Fitting a minibinder to an RsbRD N-terminal domain protein

How should a small helical binder cover a surface where oily and charged side chains sit side by side? Burying the oily ones is favorable, but stripping water from a charge is costly unless a polar partner replaces it. That is the problem posed by this mostly helical site on the RsbT co-antagonist protein rsbRD N-terminal domain-containing protein from Bacteroidota.

Target sequence: MKKSTLNLVSVLKNNLLEFPKITRSLEHKDPFFVEKLGVWIQKNEEIFSTYSISEVSELSGLYSKLLIPRFSDTKNISFKKAQLKAASEILYDLQSLVLTVLKPFELKVEECRELVKQIVLIISQAQVVKYDANLPFENFVDTIWKFTLSNEQLKAGAIKLKTMLIMSDIQMLIAEEINLEDF

Starting binder, 63 residues: MSNRELSEYELARRNRESIRRERERQARLIELGRLIDKAMREGDPIGPEIYEAYDEVEAEPAR

The predicted pose of the binder on its target:
Amino acid sequence: MKKSTLNLVSVLKNNLLEFPKITRSLEHKDPFFVEKLGVWIQKNEEIFSTYSISEVSELSGLYSKLLIPRFSDTKNISFKKAQLKAASEILYDLQSLVLTVLKPFELKVEECRELVKQIVLIISQAQVVKYDANLPFENFVDTIWKFTLSNEQLKAGAIKLKTMLIMSDIQMLIAEEINLEDF
Amino acid sequence: MSNRELSEYELARRNRESIRRERERQARLIELGRLIDKAMREGDPIGPEIYEAYDEVEAEPAR
Repeated sequence: MKKSTLNLVSVLKNNLLEFPKITRSLEHKDPFFVEKLGVWIQKNEEIFSTYSISEVSELSGLYSKLLIPRFSDTKNISFKKAQLKAASEILYDLQSLVLTVLKPFELKVEECRELVKQIVLIISQAQVVKYDANLPFENFVDTIWKFTLSNEQLKAGAIKLKTMLIMSDIQMLIAEEINLEDF
Repeated sequence: MSNRELSEYELARRNRESIRRERERQARLIELGRLIDKAMREGDPIGPEIYEAYDEVEAEPAR
């Protein structure tokens, strides 16, 4: 079963929003910094694996640099100091990797959002669908979607949305883009 | 309480502008975090003003 792109974007963004606290723990020499970074990396590995994102191997490679620092560059330095140096060198690369993975999914969502925005605007301007406040809002969302599927001018847009996103994502975008004042 | 329960779709509609502002806030936080880590990787000093900017954006009310 296909998984939600909206959810993937949301969880990756949430992980990126946590990352500056990890950077601060390094700056403040938090004794749990390496553990906190490891937990963050493992959260992203789980997400990458769940969504079959091949970059999980690159993420694991960066993590291994933290666990097994290069001793040729750390003459007379304890293992812990070598580990902290390795961590400071990979923090940007870790963020960059997650952002690089996130970017195409964000772009896909925004492309779909713009298409949904155009569809909802057209339907609202044509005044062909009436909002019935006595029914759940979900019924109105479904009505807009069904009209989009059946209308010859909008059907190509509906087909494109179906190739890009699961149904629940499409309907969520429709819900987000409805302005009831226009109907 | 079930009579007053709002669906996920209805919450998204009602909070449309707040959700848009939160997306913008999140983008600013992520960019500030990247600047901090770039400076650290390059050995550049991280000025306290970058952390102050991050804390100000993070503390903004979600409305």

Every structure and every effect on binding described here comes from computation rather than measurement. Each design is built from and compared with the template, the best binder so far.

1. Q: What does R13I/D37L/R41L do in the binder's first helix?

A: The modelled interaction hardly changes, so the template stays. Binder Ile13 touches target Phe137 and Leu180, as arginine did. Binder Leu37 gives up hydrogen bonds to target Thr23 and Gln95 but reaches Leu91, while binder Leu41 trades a salt bridge with target Asp93 for contact with Glu89. New packing may offset the lost polar bonds.

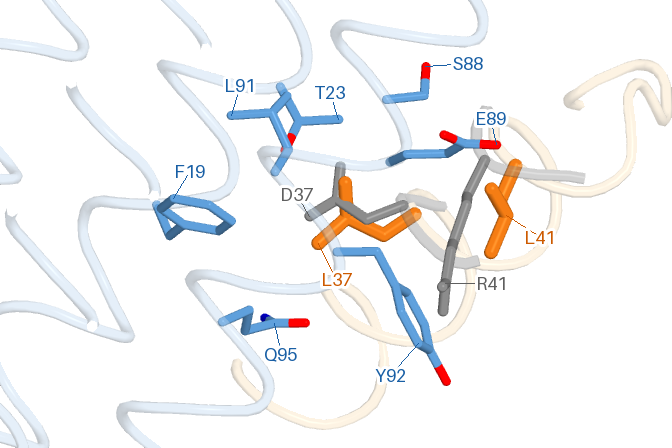
D37L and R41L near target Thr23, Glu89, Tyr92 and Gln95, with old side chains gray, new ones orange and target residues blue. The close-ups each come from a single predicted structure, whose polar contacts are dashed; only those that persist from model to model count as bonds in the text.

2. Q: How does Y51W, in the second helix, fare?

A: It is predicted to stabilize the complex greatly and becomes the template. Binder Trp51 keeps tyrosine's contacts with target Arg24 and Glu27, minus a backbone hydrogen bond to Arg24, and also covers Pro20 and Thr23. The larger ring probably buries more surface while still hydrogen-bonding to Glu27.

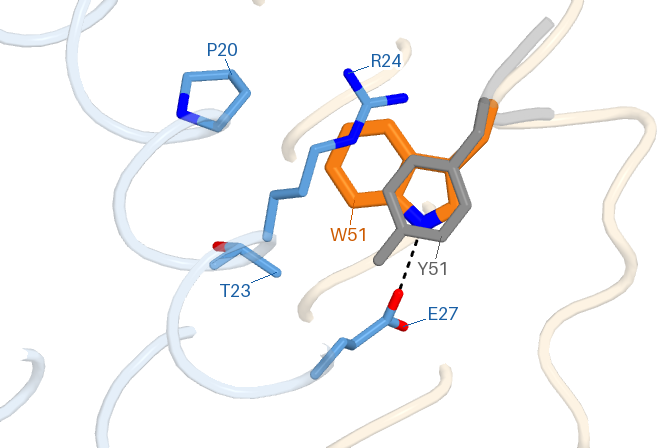
Y51W beside target Pro20, Thr23, Arg24 and Glu27.

3. Q: What about L29R, in the first helix?

A: The modelled interaction gets far weaker. Binder Leu29 rests against target Leu17, and a charge plausibly suits that oily neighbor poorly. This design cannot be placed reliably on the target, so its contacts are unknown.

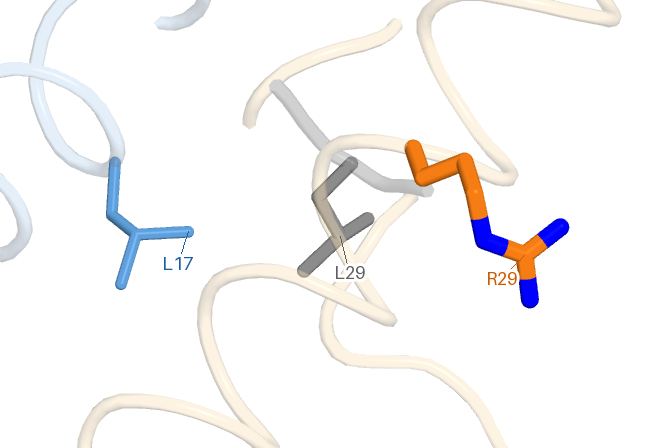
L29R near target Leu17, with the variant laid onto the earlier design's pose.

4. Q: What comes of R13F/I30G/D55Q, spanning both helices?

A: A large destabilization is predicted, with no dependable binding geometry. In the template, binder Arg13 meets target Phe137 and Leu180, binder Ile30 meets target Leu16, Leu17 and Leu99, and binder Asp55 pairs with target Arg24. Glycine removes a hydrophobic side chain and tends to loosen helices, and glutamine removes a charge, but no single swap can be blamed.

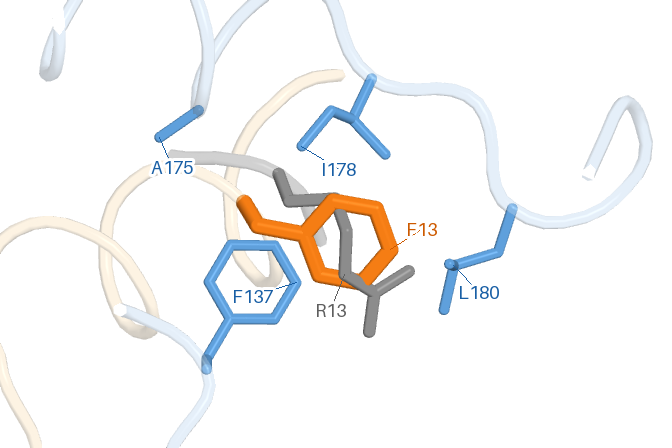
R13F with target Phe137, Ala175, Ile178 and Leu180.

5. Q: Does E8V, at the start of the first helix, matter?

A: Predicted stability is about the same, and the swap is left behind. Binder Val8 lies against target Met172 just as glutamate does, suggesting that this contact needs no charge.

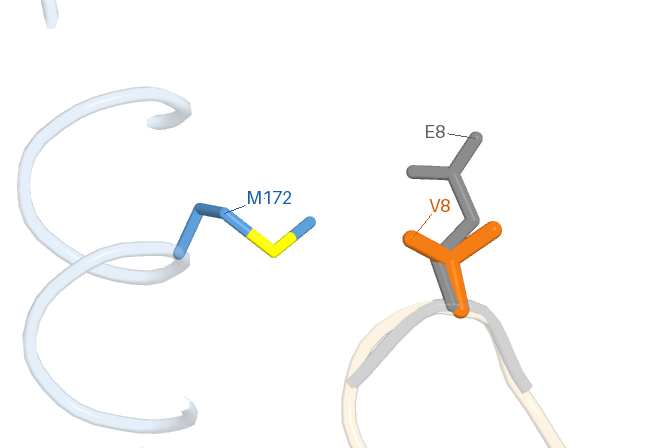
E8V next to target Met172.

6. Q: What happens with R13Y?

A: The modelled interaction gets stronger, making this the template. Binder Tyr13 retains arginine's contacts with target Phe137 and Leu180 and adds Ile178. A broad, uncharged ring seems to fit this hydrophobic patch, although contacts also shift elsewhere.

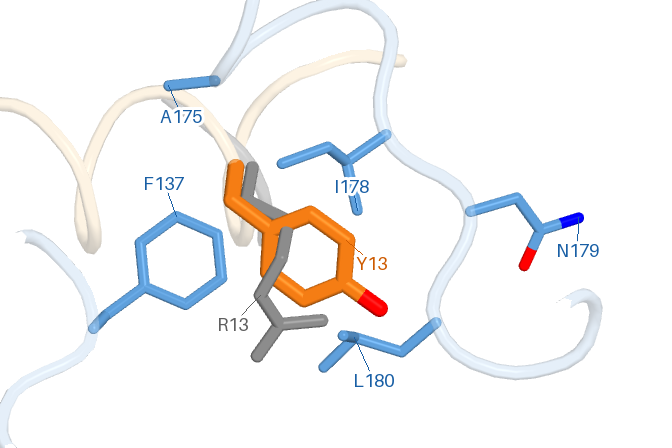
R13Y among target Phe137, Ile178 and Leu180.

7. Q: And Y9T, one helical turn away?

A: The modelled interaction holds level, and the template keeps tyrosine. Binder Tyr9 touches target Phe137, Glu138 and Met172 and hydrogen-bonds to Gln171, whereas threonine touches only Gln171 and Ala175. A residue with many neighbors can still be replaceable.

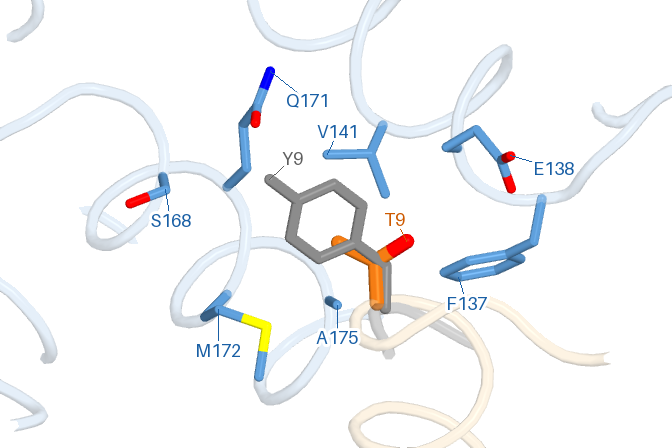
Y9T with target Phe137, Glu138, Gln171, Met172 and Ala175.

8. Q: How does Y9Q/R23K/R41E compare?

A: It is predicted to destabilize the complex severely. The binder shifts, and none of the new side chains holds a lasting contact. Gone are binder Tyr9's packing and the salt bridges from binder Arg23 and Arg41 to target Glu176 and Asp93, respectively. Reversing the charge near Asp93 may contribute, but that swap is not tested alone.

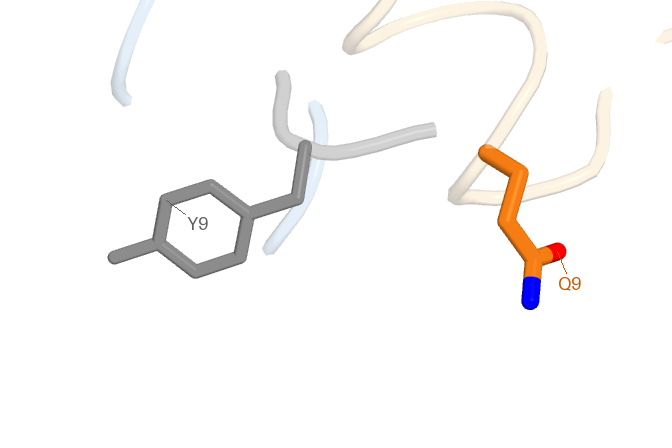
Y9Q with the old binder laid onto the new pose and no target residue close enough to draw.

9. Q: What does adding a hydroxyl through A12S do?

A: The modelled interaction gets weaker. Binder Ala12 only grazes target Met172, Ala175 and Glu176. Serine hydrogen-bonds to Glu176, but binder Arg16 stops packing there, and binder Asp37 loses its bond to target Gln95. The new bond may not repay those losses and the cost of dehydrating a hydroxyl.

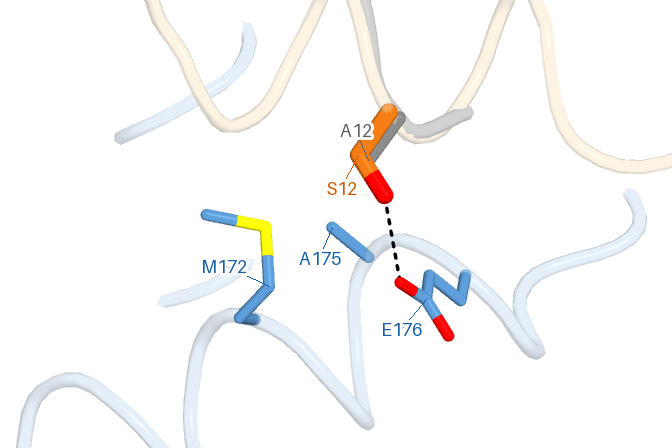
A12S facing target Met172, Ala175 and Glu176.

10. Q: Where does L29I/G33H/Y54V land?

A: Far below the template in predicted stability. Binder Ile29 and Val54 still touch target Leu17 and Pro20, respectively. Where binder Gly33 makes little contact, histidine presses against target Leu16 and Pro20 and adds hydrogen bonds, yet binder Ile30 loses target Leu17 and binder Asp37 loses target Phe19. Crowding is possible, though the three effects cannot be separated.

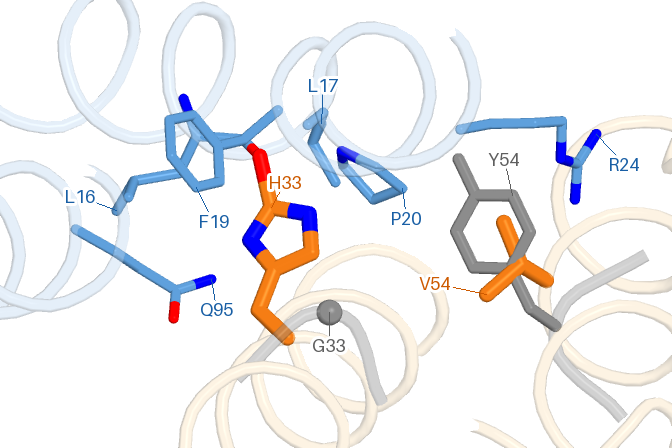
G33H and Y54V near target Leu16, Leu17, Pro20 and Gln95.

11. Q: What is the effect of M40L, late in the first helix?

A: Essentially none is predicted, so methionine stays. Binder Met40 lies against target Leu26, Glu27 and Ser88, while leucine only brushes that area. Close packing here appears dispensable.

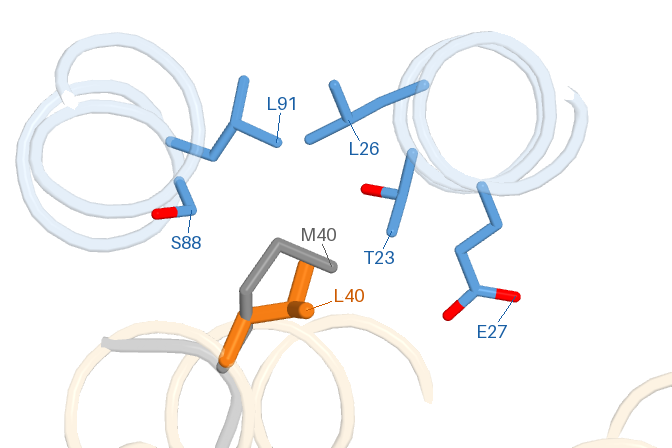
M40L beside target Thr23, Leu26, Glu27 and Ser88.

12. Q: What does removing a hydroxyl through Y9F do?

A: It leaves the modelled interaction much as it was, and the template stands. Binder Phe9 keeps tyrosine's packing partners but loses the hydrogen bond to target Gln171, which apparently adds little.

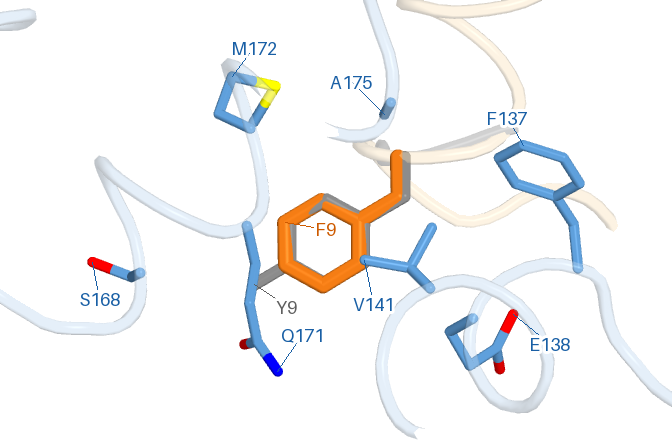
Y9F with target Phe137, Glu138, Gln171 and Met172.

13. Q: How about Y13I?

A: This swap is predicted to destabilize the complex. Binder Ile13 leaves target Phe137, Ile178 and Leu180 and merely skims Asn179, while nearby binder Ser7, Glu8 and Tyr9 also lose interactions. Isoleucine reaches the patch in design 1, so it can fit, but tyrosine probably anchors this end better.

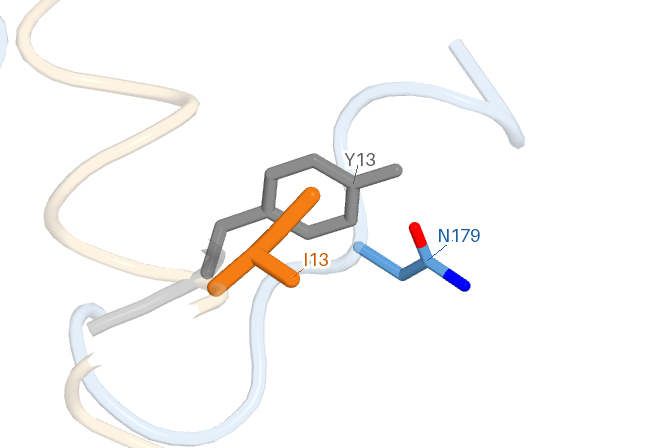
Y13I near target Asn179, with the old binder laid onto the new pose.

14. Q: What follows from E8V/L29F/K38W?

A: The modelled interaction gets much weaker. The swapped residues keep their respective target partners, Met172, Leu17 and Tyr92, so those contacts do not explain it. Since E8V alone is neutral in an earlier template, suspicion falls on the bulky rings. Elsewhere, binder Trp51 loses target Pro20.

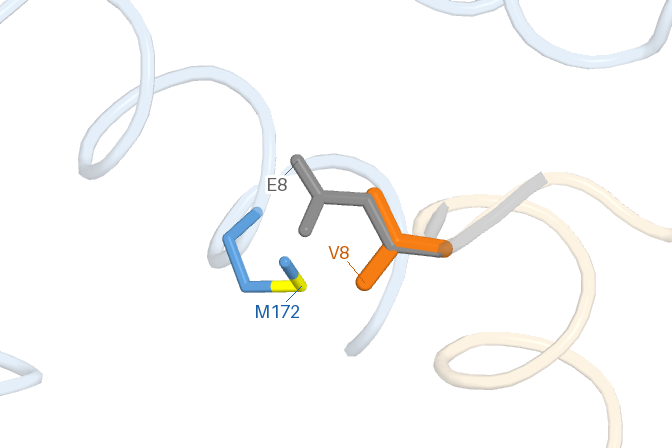
E8V against target Met172.

15. Q: How does M40L/R41H/I46T fare?

A: It is predicted to stabilize the complex and becomes the template. Binder Leu40 keeps only target Ser88 of methionine's partners. Binder His41 gives up the salt bridge to target Asp93, keeps Tyr92 and adds Glu89. In the second helix, binder Thr46 loses isoleucine's faint touch on target Glu27. M40L alone is neutral, which points to the other swaps or the combination, but the contacts offer no clear cause.

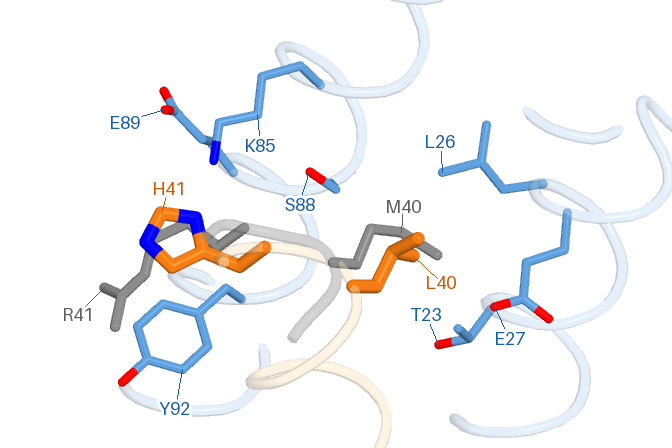
M40L and R41H near target Leu26, Ser88, Glu89 and Tyr92.

The best design overall carries R13Y/M40L/R41H/I46T/Y51W. Its interface is confidently modelled, and its predicted interaction is far stronger than the starting binder's.

Final sequence: MSNRELSEYELAYRNRESIRRERERQARLIELGRLIDKALHEGDPTGPEIWEAYDEVEAEPAR

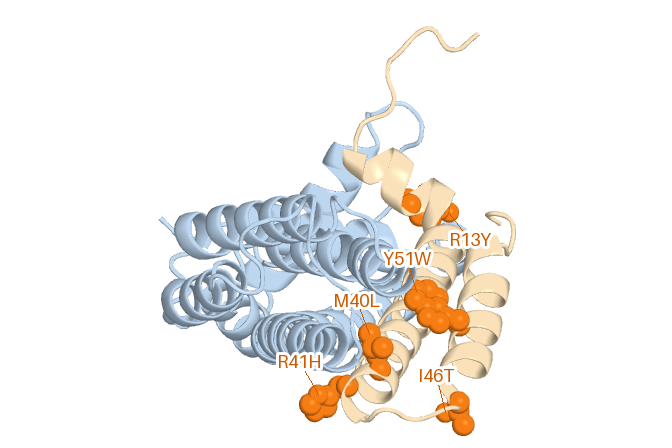
The whole final complex, with the target pale blue, the binder pale orange and side chains that differ from the start as orange spheres.

The predictions favor a binder with two aromatic anchors: tryptophan at position 51, spread over target Pro20, Thr23, Arg24 and Glu27, and tyrosine at 13, against target Phe137, Ile178 and Leu180. Between them, they favor binder Leu29 on target Leu17. Combined swaps suggest, less firmly, keeping binder Ile30, a tiny residue at 33, and the salt bridges from binder Arg23 and Asp55. Binder Leu40, His41 and Thr46 are favored as a set.

Binder position 8 tolerates valine, and position 9 threonine or phenylalanine. The predictions argue against arginine at 29, serine at 12 and isoleucine in place of Tyr13, and more tentatively against extra bulk at 29, 33 or 38 and a negative charge at 41.